# Minibinder variants against a GntR family regulator

The target is a DNA-binding GntR family transcriptional regulator from Sporomusaceae.

Target sequence: MSVLTVPRLLQESSREYVYRFLKINIMNFSFPPGSALSEKDIAAMLDVSRTPVREAFIQLSQEDLLEIVPQKGTYVSHIDLEGVEESKFLREKLEVAIVELACKEFPGDKLFELQSYIALQELCLDEKNYAKFYSLDDDIHRTIFEGCKKARIWAMMQQLHAHYNRVRLLNIASGHDIAIVLEQHKNLVKAIREQDVELGRKTIQLHLNKVRLDIKDLIHDYGDYFRQSGDVLTKWTF

Starting binder sequence: MELEEEAKEAMKKGEKLYKEEGGEEKAKEAYKKVLEEEKPLTPEQIFLKAAIQFFKNMGEEEAAKIVYKYLKEN

A model of the two together, with the target as the first chain:
Amino acid sequence: MSVLTVPRLLQESSREYVYRFLKINIMNFSFPPGSALSEKDIAAMLDVSRTPVREAFIQLSQEDLLEIVPQKGTYVSHIDLEGVEESKFLREKLEVAIVELACKEFPGDKLFELQSYIALQELCLDEKNYAKFYSLDDDIHRTIFEGCKKARIWAMMQQLHAHYNRVRLLNIASGHDIAIVLEQHKNLVKAIREQDVELGRKTIQLHLNKVRLDIKDLIHDYGDYFRQSGDVLTKWTF
Amino acid sequence: MELEEEAKEAMKKGEKLYKEEGGEEKAKEAYKKVLEEEKPLTPEQIFLKAAIQFFKNMGEEEAAKIVYKYLKEN
């Protein structure tokens, strides 16, 4: 896959820019699992010094997205299915509760924002802009948490979700039925707007279970991307 | 703080307008227009720019001005 060159944001430091560039290309598999990354090559590519690159490598290693191997190099991590399973468990418990709260009471300004992100996702799907589709998915879920006054819980969850998010993007980029994902988001917003707790609960449970089903197919099609563990694979088949 | 609250009230009006006949289509048109600009914008910036355009399209000039001012300060 071709490396995506993204423009630097106006108030972005060199470290922030390098981190975002690397994370985008790791998450969309332009830097596939197991590939080696060079501080020198990244610095040259982005026209920055090596220091912000080294700092970004360290931060991504702390997030388990890179492995810094002393005296050998820095490598993109394989997908940790155990981490994906843990994240799915956590999301299922918390997001069901959040959706139930949102269906009982949700601020109108946040509802307008949610509907806007759905419209943007639809446009991204039509243009096959899967990276932005994925980014908007986070904005949809984050906005639900924010509307329920649980923004700090959302922030904490994101620290554990790197590998879960890699699976989500791999599924979208591989062309697995992302139209179903969009429909589920539309039904979630509909449930919140109509205060339909049962539709909300059912929709979020289906949405989270979709990840499990897709992981079976992704392991079959992209086995080399995954960290090998027989026990974890058995869990995902049941 | 006062501007942030005014922006929130304007966006609540946006939710009501979205529900009106033709509102969803005008919102999608506003988002399409913003995406065509090919600027390096965050999702929040895209939302705010699209909201401004949506309010202009709906004849809600005061709401558009409030959100525009909020966007410039953020």

All structures and binding effects described here are computational predictions, not measurements.

## 1. G14→F

G14, in the binder's first helix, only grazes target F112. With phenylalanine here, computed binding goes down sharply, and the starting sequence remains the working design. The variant has no reliable placement on the target, possibly because a bulky ring fills space that F112 needs.

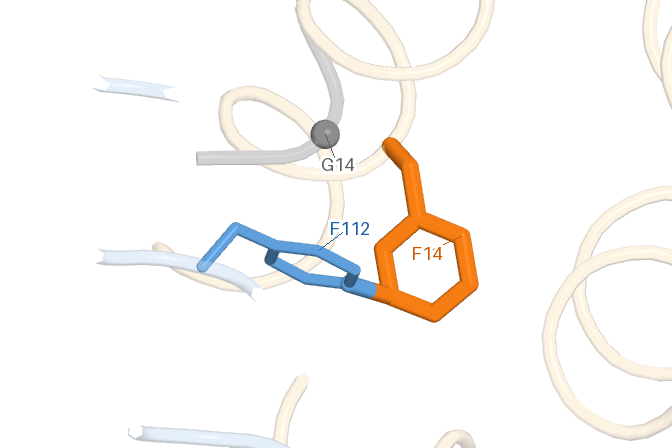
G14→F beside target F112, with the old residue in gray, the new one in orange and the target in blue. Throughout, dashed lines are the polar contacts of just the one model drawn; a bond that most other predictions lack is treated as absent in the text.

## 2. F47→N

F47, in binder helix 3, rests against target F112, E113 and S116. Asparagine is expected to reduce affinity greatly and is not kept. No convincing complex is predicted, suggesting that a small polar amide cannot replace the ring's hydrophobic packing.

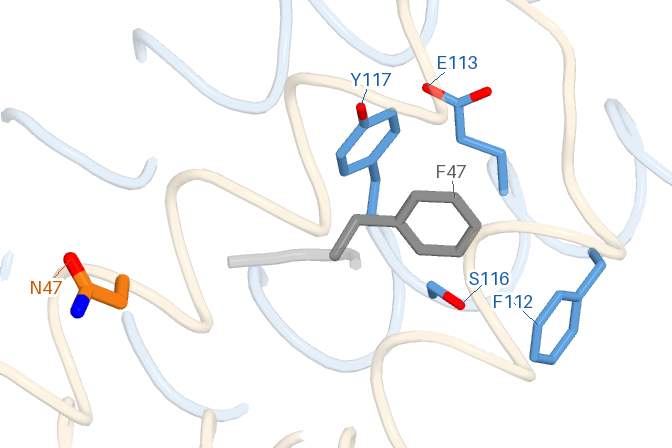
F47→N, overlaid on the earlier design's pose, with target F112, E113, S116 and Y117.

## 3. Y18→K + K32→L

Y18 in binder helix 1 lies against target F112 and Q115, while K32 in helix 2 just brushes target L123. Computed binding goes down, and both edits are dropped. The binder's position becomes uncertain. Losing the tyrosine ring is a plausible cause, but the two effects cannot be separated.

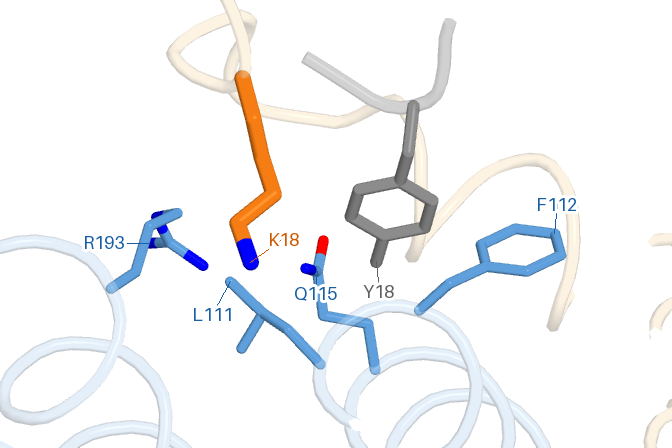
Y18→K, superimposed on the earlier pose, near target L111, F112, Q115 and R193.

## 4. E15→M

E15, in binder helix 1, contacts target G108, L111 and F112. Methionine sends computed binding steeply down, so glutamate stays. The edit trades a charge for a flexible nonpolar chain, but without a dependable bound structure, no contacts explain the loss.

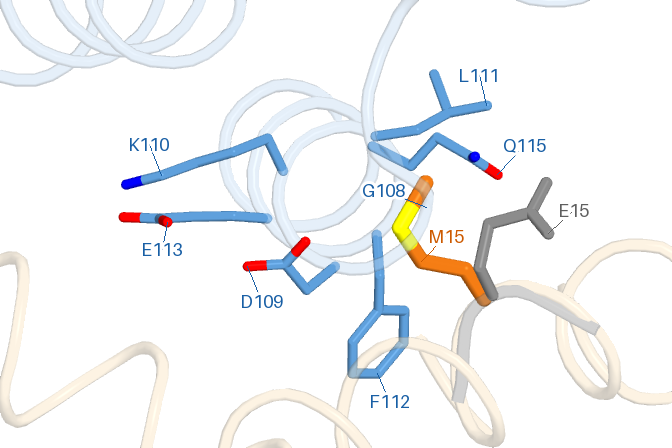
E15→M, placed on the earlier pose, with target residues including G108, L111 and F112.

## 5. K19→Q

K19, a turn further along helix 1, sits against target R193. Glutamine is expected to enhance affinity greatly, and this variant becomes the working design. Q19 still leans on R193. Removing a positive charge beside arginine may help in this setting, though the similar contacts hardly explain so large a gain.

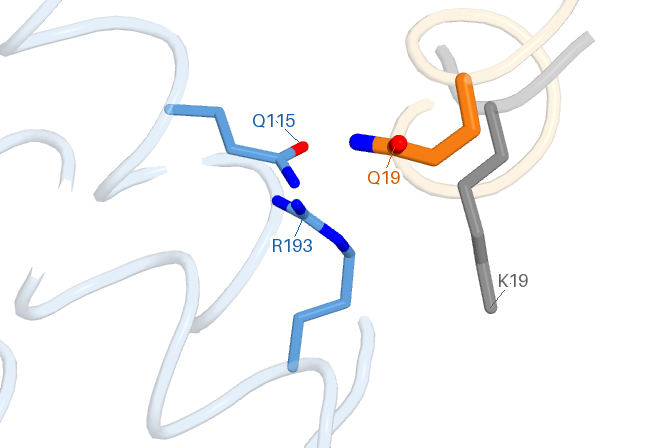
K19→Q with target Q115 and R193.

## 6. P40→N + P43→N

In the working design, loop residue P40 has no lasting contact with the target, and P43 in helix 3 touches target D139. Computed binding goes up strongly, and both edits are carried forward alongside Q19.

N40 makes no persistent contact either. N43 hydrogen-bonds to target K132, S135 and D139 and rests against L136 and D139. Elsewhere, binder Y31 gains a hydrogen bond to target S116 and contact with A119, while binder I46 meets target L120. An amide can both donate and accept hydrogen bonds, which probably suits the polar patch around D139. Replacing the prolines may also let the backbone settle differently, so the credit belongs to the pair.

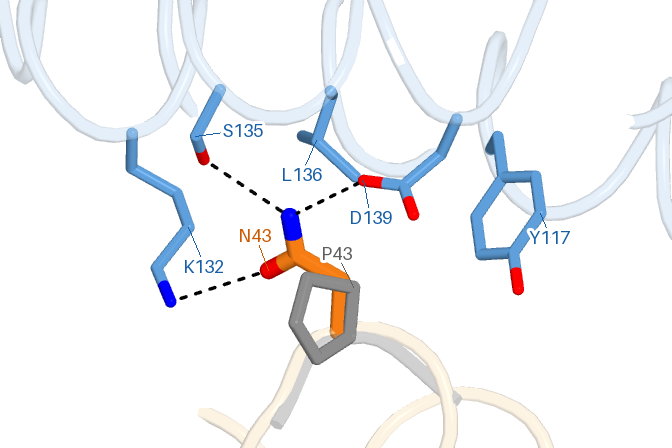
P43→N among target Y117, K132, S135, L136 and D139.

## 7. A27→L

A27, in binder helix 2, does not consistently reach the target. Leucine leaves computed binding about level and is not adopted. L27 meets target F112 and S116, and binder K28 gains contact with target A119 and L123. However, binder Y31 shifts its hydrogen bond to the backbone of target S116 and leaves A119, while binder I46 loses target L120. The gains and losses may cancel.

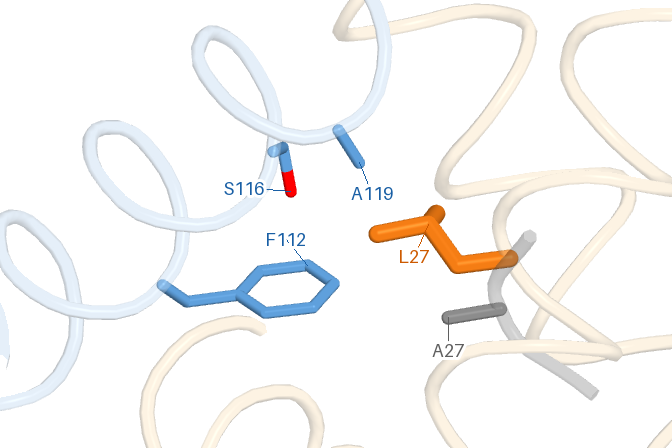
A27→L facing target F112, S116 and A119.

## 8. K8→R + E44→D

K8 in binder helix 1 contacts target D109, and E44 in helix 3 skims target Y117. Expected affinity hardly moves, so the working design stands. R8 adds a salt bridge to D109. D44 hydrogen-bonds to Y117 and forms a salt bridge with target R142, but also lies near target E113 and D139. Repulsion from those acids may offset the favorable pairings.

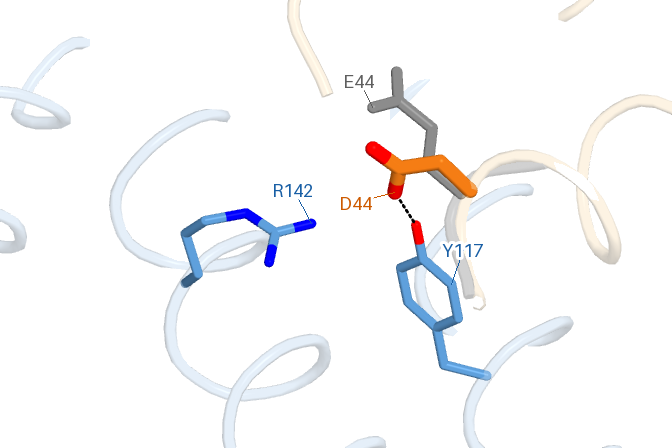
E44→D with target Y117 and R142.

## 9. M11→R + N43→S

M11 in binder helix 1 lies across target D109 and F112, while binder N43 hydrogen-bonds to target K132, S135 and D139 and touches L136. The pair is expected to reduce affinity and is set aside.

R11 keeps D109 but loses F112. S43 still bonds to K132 and D139 and touches target Y117, but gives up S135 and L136, and binder F47 parts from Y117. Thinner nonpolar cover on F112, serine's shorter reach, or both could be responsible.

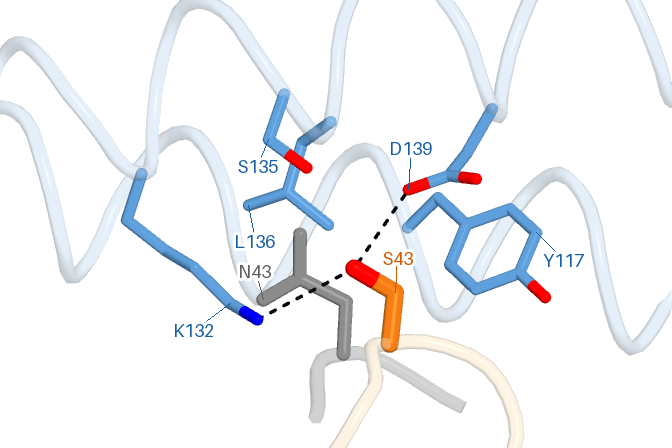
N43→S surrounded by target Y117, K132, S135, L136 and D139.

## 10. Q19→K

In the working design, Q19 hydrogen-bonds to target Q115 and rests on R193. Restoring lysine makes little difference to computed binding, and Q19 is retained. K19 lacks that hydrogen bond and only just reaches R193. The contrast with variant 5 suggests that this position matters less once N40 and N43 are present.

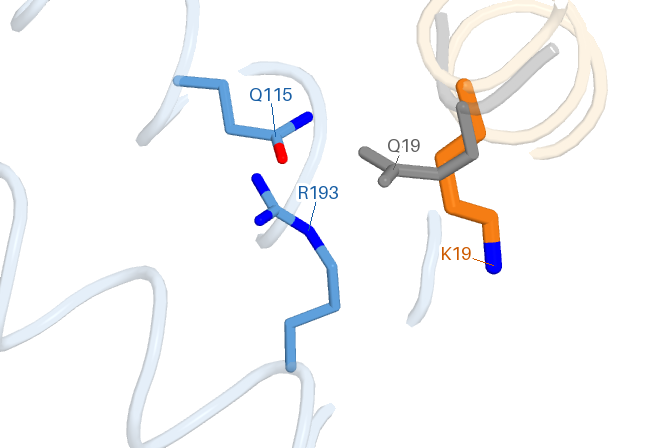
Q19→K next to target Q115 and R193.

## 11. E15→D + F54→R

Binder E15 now forms a salt bridge with target R193 and touches L111 and F112. F54, in binder helix 3, also contacts F112. Computed binding goes down heavily, and neither edit is kept. No trustworthy bound arrangement emerges. Aspartate may be too short to pack as glutamate does, or arginine may be poorly suited beside F112.

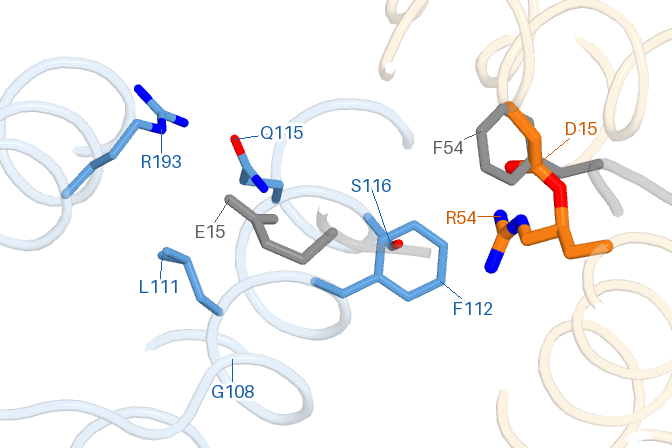
E15→D + F54→R, overlaid on the earlier pose, with target residues including L111, F112 and R193.

## 12. Y18→N + A51→Q

Binder Y18 covers target F112 and Q115, and A51 meets F112 from binder helix 3. Together the edits are expected to reduce affinity substantially, and they are discarded.

Both new residues still touch F112, but the contact from position 18 to Q115 is gone. Binder M11 leaves F112, binder F47 leaves target Y117, and binder K28 trades its salt bridge with target E122 for contact with L123. Removing a ring at one site while enlarging another may disturb the fit around F112.

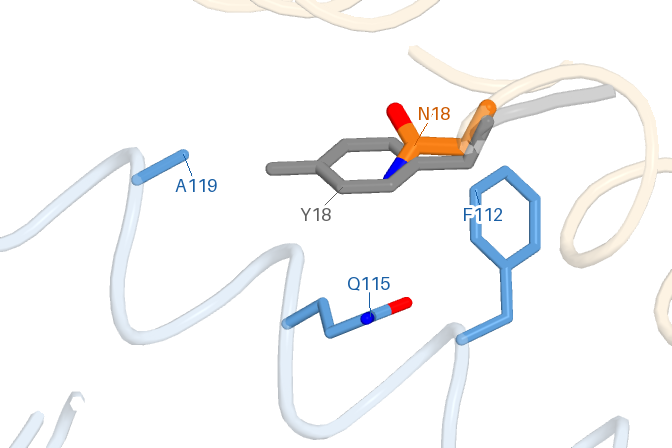
Y18→N with target F112, Q115 and A119.

## 13. F47→L

Binder F47 spans target F112, E113, S116 and Y117 in the working design. With leucine, computed binding is essentially unchanged, and F47 stays. L47 keeps all of these except F112. Binder K28 reaches target A119 but approaches the like-charged K186, and binder K32 meets target L123. Taken with variant 2, this suggests that hydrophobic bulk matters more here than aromaticity.

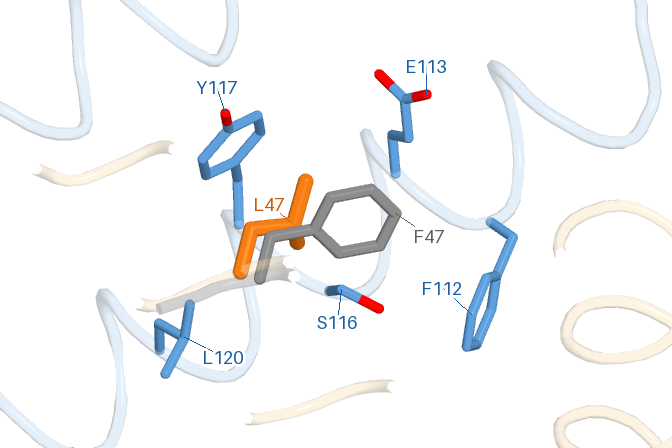
F47→L against target F112, E113, S116, Y117 and L120.

## 14. E15→L

This edit replaces the binder glutamate that touches target L111 and F112 and pairs with R193. Predicted affinity holds steady, and the edit is not taken up. L15 contacts target G108, L111 and F112 without the salt bridge, and binder Q19 loses R193. Binder M1 also gains contacts with target K110, E113 and E146. Nonpolar packing may compensate for the lost charge pair.

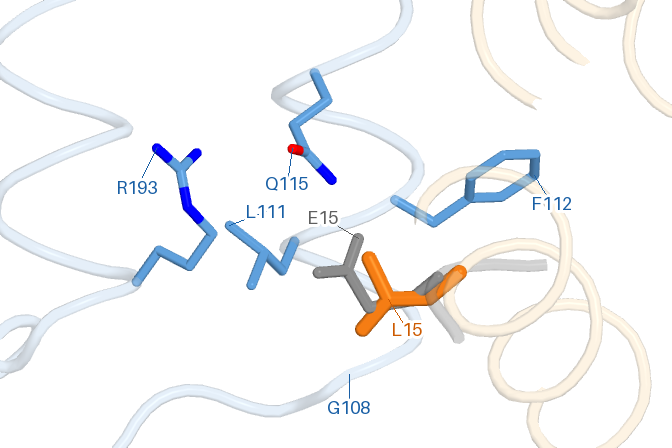
E15→L near target G108, L111, F112, Q115 and R193.

## 15. E15→W

Tryptophan replaces the same glutamate, next to target L111, F112 and R193. Computed binding stays much the same, and the working design keeps E15. The large ring spreads over target G108, L111, F112, Q115 and R193, while binder Q19 again loses R193. The site appears to have room for bulk, which leaves the methionine result in the starting design unexplained.

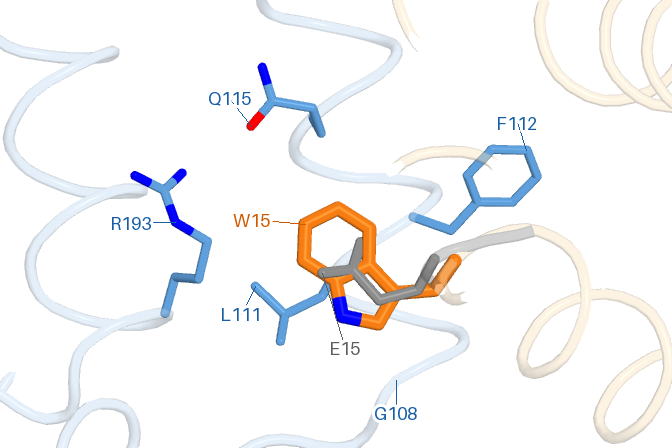
E15→W alongside target G108, L111, F112, Q115 and R193.

## 16. Q45→E + F47→L

In binder helix 3, Q45 has no regular partner on the target, whereas F47 touches target F112, E113, S116 and Y117. No appreciable change in affinity is expected, and neither edit is carried forward. E45 stays off the interface and L47 again loses only F112. The resemblance to variant 13 suggests that the added charge matters little.

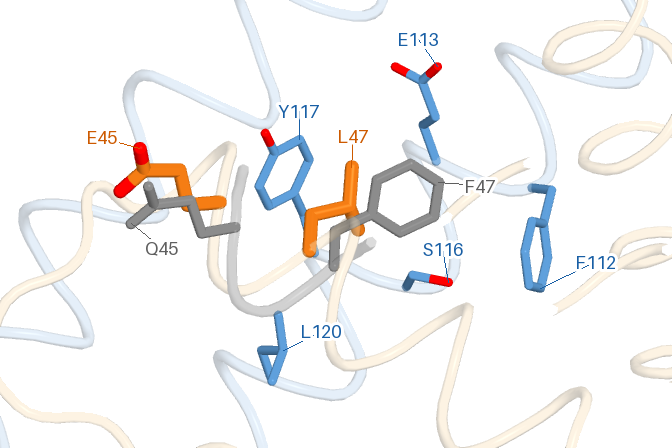
Q45→E + F47→L with target F112, E113, S116, Y117 and L120.

## 17. Y31→H + F47→L

Y31 in binder helix 2 hydrogen-bonds to target S116 and lies against S116, A119 and L120. Binder F47 covers neighboring target F112, E113, S116 and Y117. Computed binding goes down by a wide margin, and the pair is rejected. The variant cannot be placed with confidence. Since F47→L alone is tolerated, histidine is the likely cause, at least in this combination: it is smaller and more polar than tyrosine and lacks its hydroxyl.

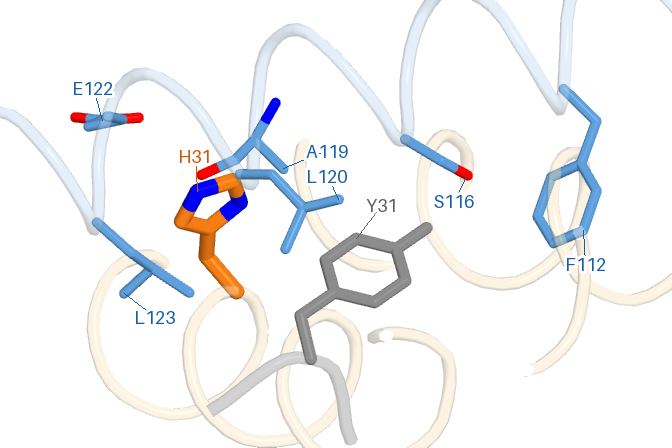
Y31→H, superimposed on the earlier pose, with target residues including S116, A119 and L120.

## 18. F54→Q

Binder F54 meets target F112 from helix 3. Glutamine has little effect on computed binding, and the working design is unchanged. Q54 makes only glancing contact with F112. Binder L17 picks up F112 as binder E15 lets it go, and binder Y18 hydrogen-bonds to target S116 in place of binder Y31, which also loses target A119. This rearrangement may make up for the missing ring.

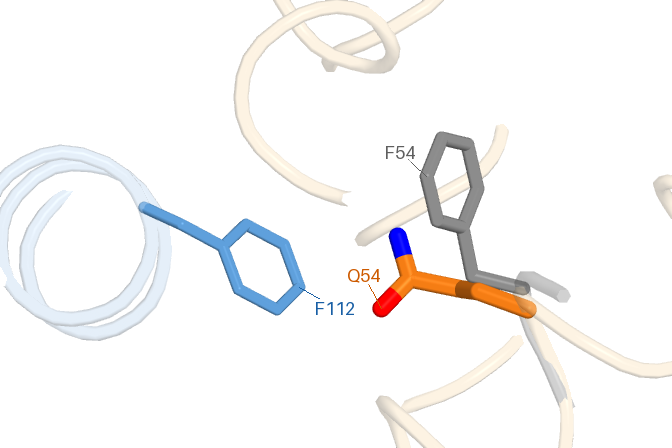
F54→Q beside target F112.

## Final design and what the predictions favor

The best design overall is variant 6, which carries K19→Q + P40→N + P43→N. Together these edits are expected to enhance affinity greatly over the start, and the interface is predicted with confidence.

Final binder sequence: MELEEEAKEAMKKGEKLYQEEGGEEKAKEAYKKVLEEEKNLTNEQIFLKAAIQFFKNMGEEEAAKIVYKYLKEN

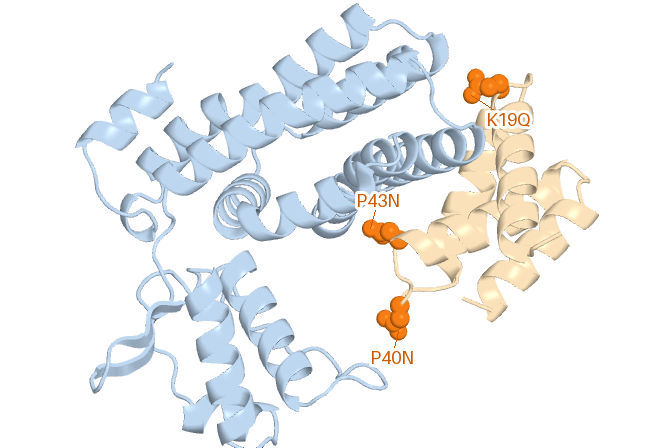
The final complex, with the target in pale blue, the binder in pale orange and side chains that differ from the start as orange spheres.

The predictions favor a binder that surrounds target F112 with largely nonpolar surface, here from M11, Y18, F47, A51 and F54, while keeping position 14 small. Binder position 47 does well with phenylalanine or leucine, and 54 tolerates glutamine. Tyrosine is favored at 31, where it hydrogen-bonds to target S116 and joins binder L35 and I46 against target L120.

Around this core, polar side chains are favored. Asparagine at binder position 43, introduced together with N40, matches target K132, S135 and D139, and binder K28 pairs with target E122. Near target R193, glutamine is the safer choice at binder position 19, while 15 accepts glutamate, leucine or tryptophan in the final design.

The predictions argue against G14→F, F47→N and, at least in the starting design, E15→M. They also disfavor Y18→K + K32→L, M11→R + N43→S, E15→D + F54→R, Y18→N + A51→Q and Y31→H + F47→L. Each of these pairs swaps a hydrophobic or aromatic interface residue for a more polar one, the main pattern to avoid.